Student: The target is a Ner winged helix-turn-helix DNA-binding domain-containing protein from Syntrophaceae: MTPGQIKGALSDNGYTQKSLAREIRRSENSVSRTIHRQMVSDYVMRAIAERIGKPPQEVFPEYYLQPPKRSTSKVIKSRKGVPR

The starting nanobody, numbered sequentially, is: QVQLVESGGSLVQPGGSLRLSCAASGRTDSIKAMGWFRQAPGKEREFVAAINLSTGYTNYADSAKGRFTLSRDNTKNTVYLQMNSLKPDDTAVYYCAASTWYSIKGREELYKYWGQGTQVTVSS

Predicted starting complex, target first:
Amino acid sequence: MTPGQIKGALSDNGYTQKSLAREIRRSENSVSRTIHRQMVSDYVMRAIAERIGKPPQEVFPEYYLQPPKRSTSKVIKSRKGVPR
Amino acid sequence: QVQLVESGGSLVQPGGSLRLSCAASGRTDSIKAMGWFRQAPGKEREFVAAINLSTGYTNYADSAKGRFTLSRDNTKNTVYLQMNSLKPDDTAVYYCAASTWYSIKGREELYKYWGQGTQVTVSS
């Protein structure tokens, strides 16, 4: 999802970046930077996805998905590729 | 494991009011949202309302807006659906549903736990 789509989906569920940050005990900047792909935080990404009602693989596919032939070995073996 | 028990379903005249309750028990710390769906005879189950148990933010189906109010009592793990200006079209089995997601969208797949339902009948 794009940053705009993520913000809209959070708003549809009654969350601002500020109120989400407070609820998960993180800075508003950490939430904003995670939404804009300027920071990678598994904790914040999962918190966003949980409040949108979508799996994190749908919201942030570039950080969670690996190619099918490499999906089961996503960790180290897929280090050489840039997420699509 | 979470159990949901609905109560308050009854026969009521058009224009009347009714308050439904849903009490959650068991591992209620895993529940993040609760809501109501309804199913009239021969129809698909449809979303009525949901509430985020953390923020109190609510989402209503268009058919419920202005007539129904969903509220919570987190100290009792209970939600209430106040239904006013009831119409014959509101006749249905009303199901309480609970989600482990904070989302309050009206998608059935978000809701992991379901009650047995309570009958609401609006008729003269």

Tutor: All structures and binding effects here come from computation, not measurement.

Student: Could the first trial's binder mutations, Ser103→Thr, Ile104→Phe and Arg107→Asp in CDR3, cost it some grip on the target?

Tutor: Yes, the predicted grip loosens. In the starting design, Ser103 and the Ile104 backbone hydrogen-bond to target Asn13, while Ser103 and Arg107 bond to the target backbone at Ile52 and Gly53, respectively. The variant has no reliable pose, so blame is hard to assign.

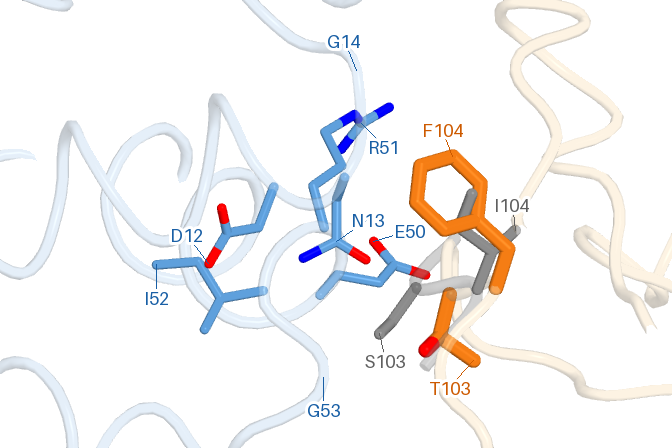
Ser103→Thr and Ile104→Phe, overlaid on the earlier pose near target Asn13 and Ile52, with old side chains gray, new ones orange and target residues blue. In every panel, a dashed line is a polar contact in that particular model; some don't hold up in repeat predictions, and the text doesn't count them.

Student: Does Trp101→Tyr in CDR3 sacrifice binding strength?

Tutor: Yes, predicted strength drops. Tryptophan rests against target Glu50, Gly53 and Lys54. With tyrosine the binder cannot be placed confidently, so another aromatic ring is apparently no ready substitute. The starting design remains the running best.

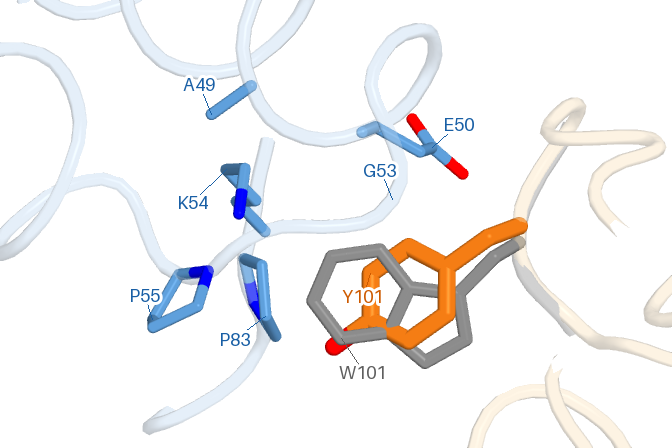
Trp101→Tyr beside target Glu50, Gly53 and Lys54.

Student: After Thr55→Asn in CDR2 and Tyr102→Leu in CDR3, does binding go down?

Tutor: No, predicted binding goes up, making this the running best. Thr55 only leans on target Tyr15, whereas asparagine's amide hydrogen-bonds to it. Leucine keeps tyrosine's backbone hydrogen bond with target Glu50 and its packing against Glu50 and Arg51. Elsewhere, binder Lys32 gains a salt bridge to Glu50, and binder Ser54 loses its bond to target Glu23. Neither mutation can take sole credit.

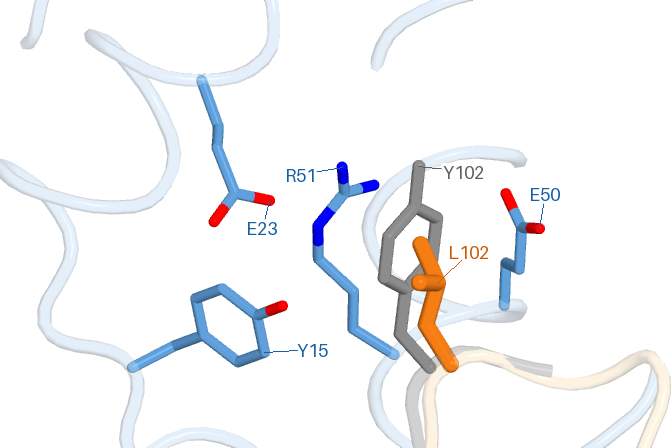
Tyr102→Leu with target Tyr15, Glu50 and Arg51.

Student: Is the variant with Asn55→Gly, Ile104→Phe and Leu110→Ile expected to keep, gain or lose binding?

Tutor: It is likely to lose a great deal, and no dependable pose emerges. Glycine removes the amide that bonds to target Tyr15. Phenylalanine may crowd target Asn13, and isoleucine reshapes the CDR3 side chain lying against target Gly53.

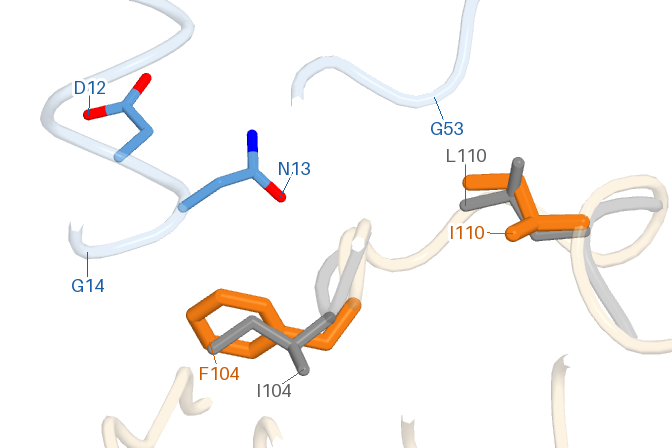
Ile104→Phe and Leu110→Ile near target Asn13 and Gly53.

Student: Are Asn52→Tyr and Tyr57→Arg, both in CDR2, predicted to strengthen or weaken binding?

Tutor: They are predicted to weaken it sharply, leaving the pose uncertain. Asn52 hydrogen-bonds to target Tyr15, and Tyr57 covers target Gly14. A ring may not fit the amide's place, and flexible arginine may cover glycine less well than a flat ring does.

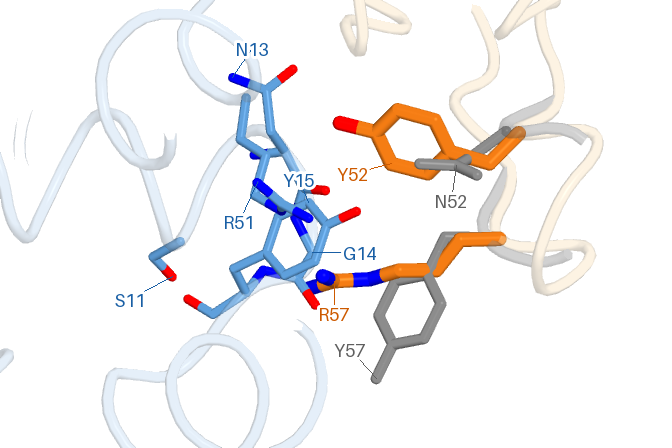
Asn52→Tyr and Tyr57→Arg, overlaid on the earlier pose near target Gly14 and Tyr15.

Student: What's the binding verdict on Leu102→Ile, Ser103→Ile and Leu110→Met?

Tutor: Unfavorable: much weaker predicted binding, without a credible pose. Isoleucine lacks the hydroxyl that lets Ser103 bridge target Asn13 and Ile52. That is a plausible cause, but the leucines against target Glu50, Arg51 and Gly53 change too.

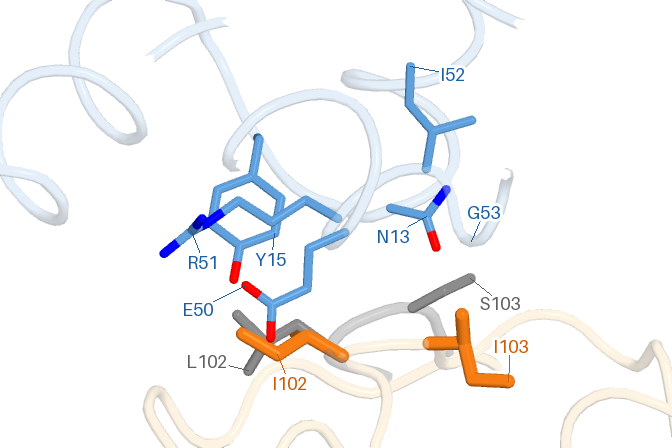
Leu102→Ile and Ser103→Ile, overlaid on the earlier pose near target Asn13, Glu50 and Ile52.

Student: Could Lys32→Tyr in CDR1 and Thr100→Arg in CDR3 cost the binder some grip?

Tutor: Yes, the modelled grip loosens greatly, and no convincing complex forms. Lys32 pairs its positive charge with target Glu50, which neutral tyrosine cannot do. Thr100 only grazes that glutamate, so the lysine is the likelier loss.

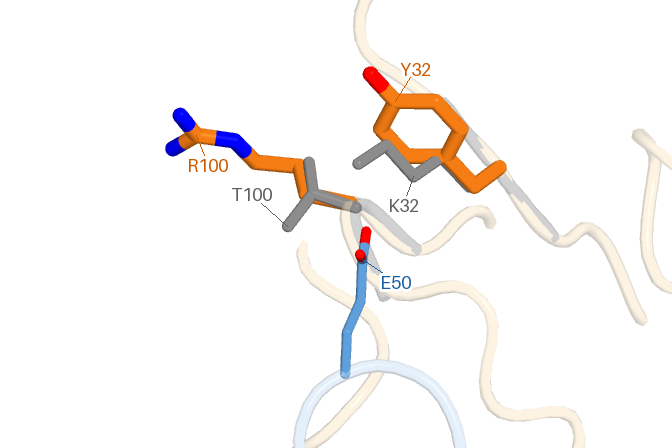
Lys32→Tyr and Thr100→Arg, overlaid on the earlier pose near target Glu50.

Student: Do Trp101→Val and Leu102→Tyr sacrifice binding strength?

Tutor: Yes, much of the predicted strength goes, and the pose is unresolved. Valine offers less surface than tryptophan to target Glu50, Gly53 and Lys54. Tyr102 fits against target Glu50 and Arg51 in the starting design, but restoring it may undo an earlier gain. The two effects cannot be separated.

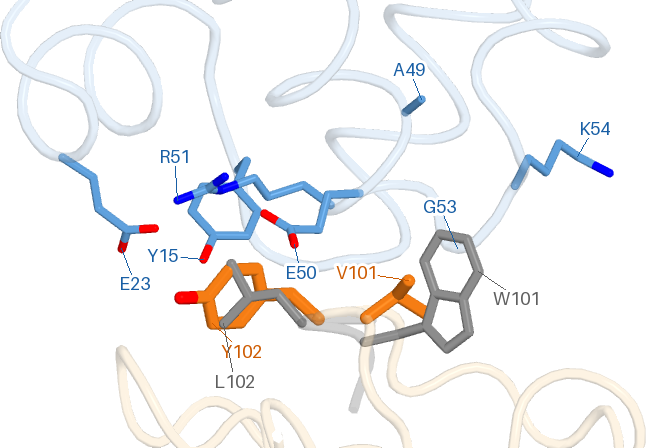
Trp101→Val and Leu102→Tyr near target Glu50, Arg51 and Gly53.

Student: With Asn52→Met and Leu102→Asn, does binding fall?

Tutor: Yes, it falls steeply in the prediction, with no settled pose. Methionine is a poor replacement for the amide bonding to target Tyr15. Polar asparagine probably suits the carbon stems of target Glu50 and Arg51 less well than leucine.

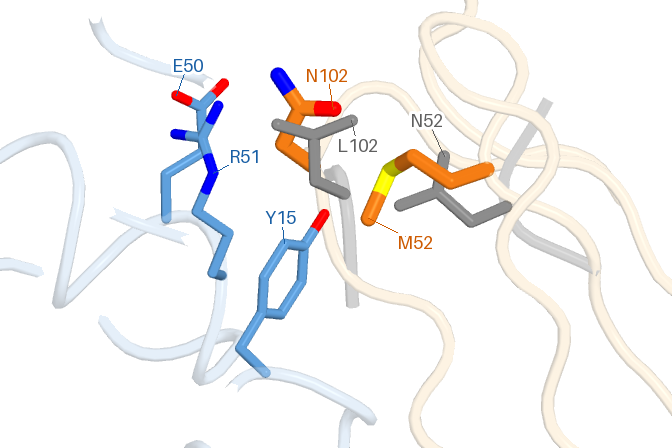
Asn52→Met and Leu102→Asn near target Tyr15, Glu50 and Arg51.

Student: Should Leu102→Tyr, Ser103→Val and Arg107→Tyr keep, gain or lose binding?

Tutor: They are expected to lose much of it, and the placement is unreliable. Valine cannot make serine's side-chain hydrogen bonds to target Asn13 and Ile52. The tyrosines also replace the leucine against target Arg51 and the arginine bonded to target Gly53, so the cause is open.

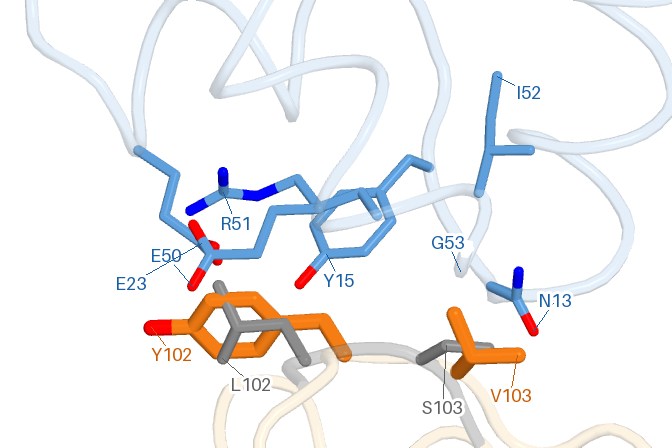
Leu102→Tyr and Ser103→Val near target Asn13, Arg51 and Ile52.

Student: Are Trp101→Thr, Ile104→Val and Arg107→Ser predicted to strengthen or weaken binding?

Tutor: They are predicted to strengthen it greatly, and this becomes the running best. Threonine keeps tryptophan's contact with target Gly53 but releases Glu50 and Lys54, while binder Lys32 now packs against Glu50. Valine retains the backbone bond to target Asn13 without isoleucine's packing. Serine gives up arginine's bond to Gly53, but also removes a positive charge near target Lys54. Less repulsion and crowding may explain the gain, though no mutation is isolated.

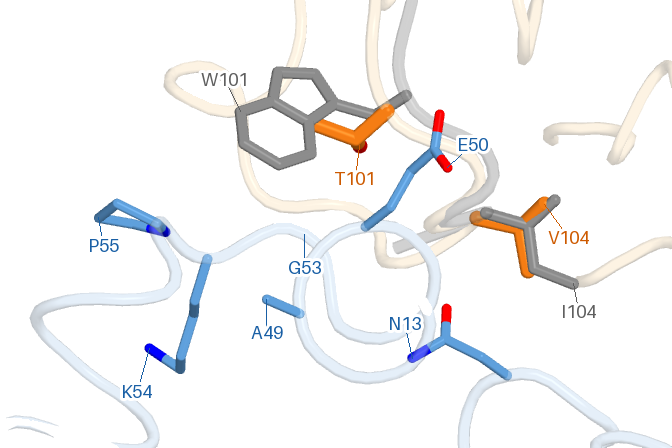
Trp101→Thr and Ile104→Val near target Asn13, Glu50 and Gly53.

Student: What's the verdict on Val104→Ile and Glu109→Asp in CDR3?

Tutor: Unfavorable: far weaker computed binding. Isoleucine keeps the backbone bond and packs against target Asn13 again, but binder Tyr57 loses its own contact with Asn13. Neither acid at 109 touches the target steadily. These small shifts do not readily explain so large a drop.

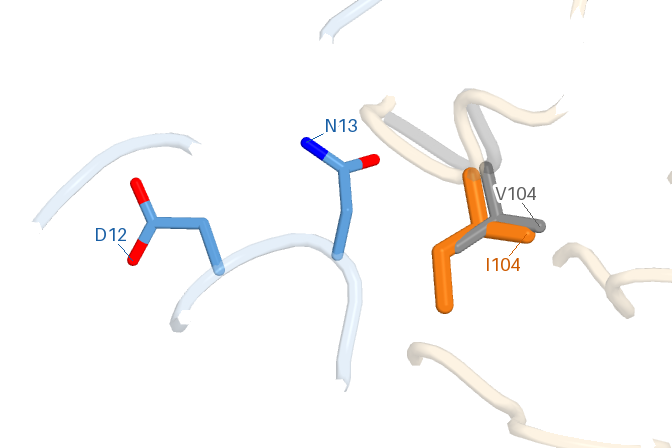
Val104→Ile beside target Asp12 and Asn13.

Student: Could Thr100→Arg alone cost the binder some grip?

Tutor: No, the predicted grip stays about as before, and the running best keeps threonine. Both side chains merely brush target Glu50, and arginine forms no salt bridge. This points to Lys32→Tyr as the trouble in the earlier pairing, although the surrounding design now differs.

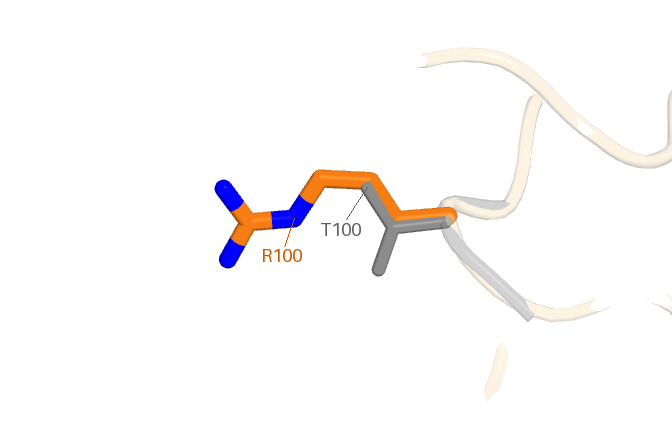
Thr100→Arg, with no target residue close enough to draw.

Student: Do Leu53→Gly and Gly56→Asp in CDR2, together with Thr101→Tyr, sacrifice binding strength?

Tutor: Yes, predicted strength drops heavily. Tyrosine extends beyond target Gly53 to Glu50 and Lys54, and binder Ser54 regains its bond to target Glu23. However, binder Lys32 stops packing against Glu50, and binder Lys105 trades its salt bridge with target Asp12 for a spot near the like-charged Lys54. The mutated CDR2 positions make no lasting contact before or after, but could alter the loop's shape.

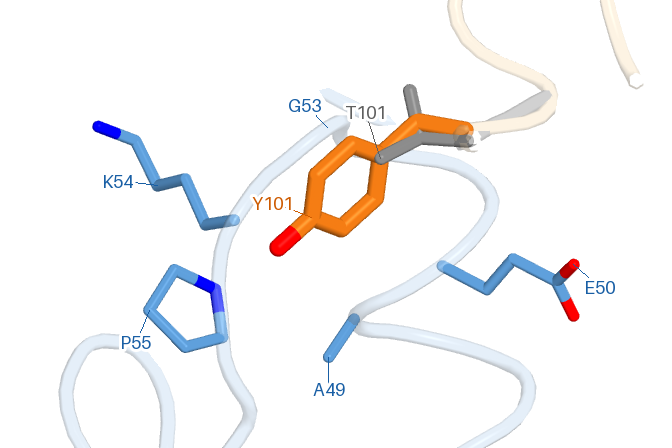
Thr101→Tyr beside target Glu50, Gly53 and Lys54.

Student: After Asn55→Val and Ser103→Glu, does binding go down?

Tutor: Yes, far down in the prediction, with no trustworthy pose. In the running best, Asn55 hydrogen-bonds to target Tyr15 and Glu23, which valine's side chain cannot do. Glutamate is longer than serine and cannot normally donate a hydrogen bond to the backbone of target Ile52.

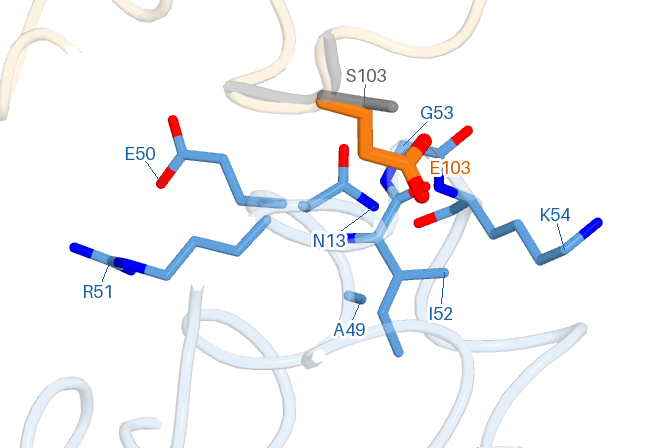
Ser103→Glu, overlaid on the earlier pose near target Asn13 and Ile52.

Student: Is the variant with Asn52→Met, Thr101→Lys and Leu102→Lys expected to keep, gain or lose binding?

Tutor: It is likely to lose a lot, and its pose is undetermined. Methionine again removes the amide bonded to target Tyr15. The lysines replace neutral side chains against target Gly53, Glu50 and Arg51. Although Glu50 is acidic, Arg51 and nearby target Lys54 may repel them.

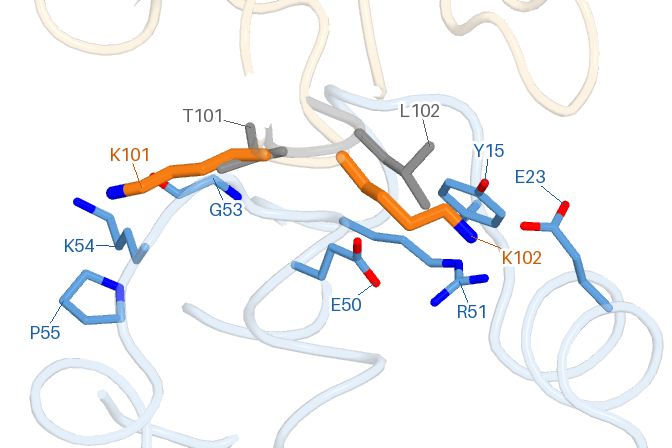
Thr101→Lys and Leu102→Lys, overlaid on the earlier pose near target Glu50, Arg51 and Lys54.

Student: Are Tyr57→Arg, Ser103→Arg and Val104→Ile predicted to strengthen or weaken binding?

Tutor: They are predicted to weaken it severely, with no clear docking position. All three original residues contact target Asn13. Tyr57's ring also covers target Gly14, and arginine may be too large for serine's place beside target Ile52.

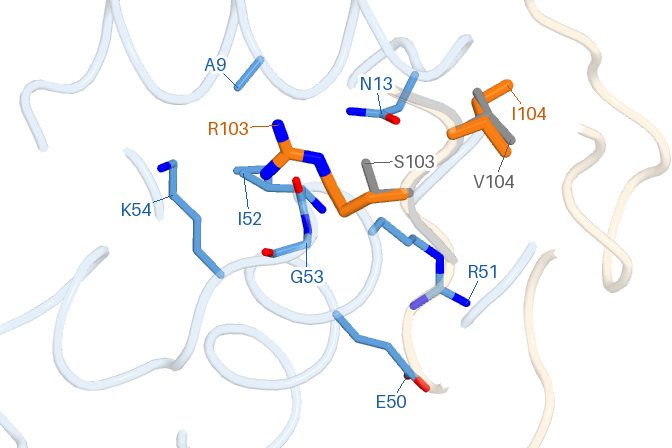
Ser103→Arg and Val104→Ile, overlaid on the earlier pose near target Asn13 and Ile52.

Student: What's the binding verdict on Ser54→Arg in CDR2?

Tutor: Favorable: stronger predicted binding, so it joins the running best. Serine hardly reaches target Glu23, while the longer arginine packs against it. No salt bridge appears, but added contact with an oppositely charged residue presumably outweighs the nearby positive charge of target Arg51.

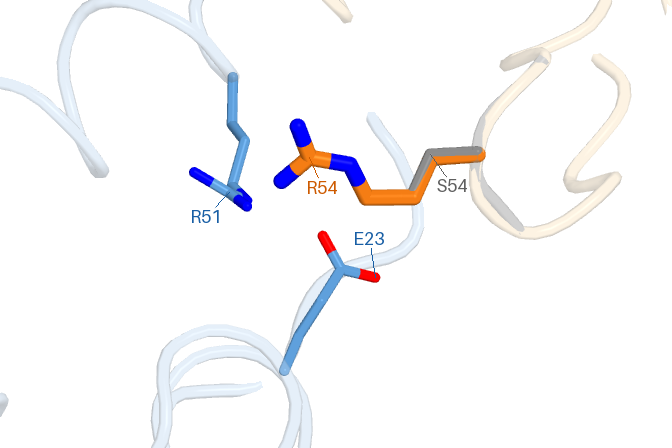
Ser54→Arg beside target Glu23 and Arg51.

Student: Which design is best overall?

Tutor: The one carrying Ser54→Arg, Thr55→Asn, Trp101→Thr, Tyr102→Leu, Ile104→Val and Arg107→Ser. It has a confident modelled interface and far better predicted binding than the start: QVQLVESGGSLVQPGGSLRLSCAASGRTDSIKAMGWFRQAPGKEREFVAAINLRNGYTNYADSAKGRFTLSRDNTKNTVYLQMNSLKPDDTAVYYCAASTTLSVKGSEELYKYWGQGTQVTVSS

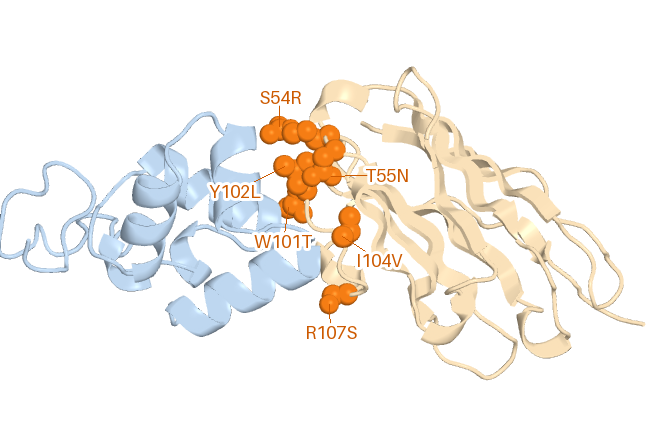
The final complex, with the target pale blue, the binder pale orange and side chains that differ from the start as orange spheres.

Student: What does this target want from a binder?

Tutor: In CDR2, the predictions favor amides at 52 and 55 to hydrogen-bond with target Tyr15, a flat ring at 57 over target Asn13 and Gly14, and arginine at 54 reaching target Glu23.

In CDR3, they favor small, polar Ser103 between target Asn13 and Ile52, compact Thr101 and Val104 on either side, and leucines at 102 and 110 against the target's Glu50 to Gly53 stretch. Binder Lys32 and Lys105 supply positive partners for target Glu50 and Asp12, respectively.

They argue against replacing Ser103, removing the CDR2 amides, putting tyrosine at 101 or phenylalanine at 104, and placing positive charge near target Lys54. Most of these preferences are inferred from grouped mutations, so they are tentative for any one position.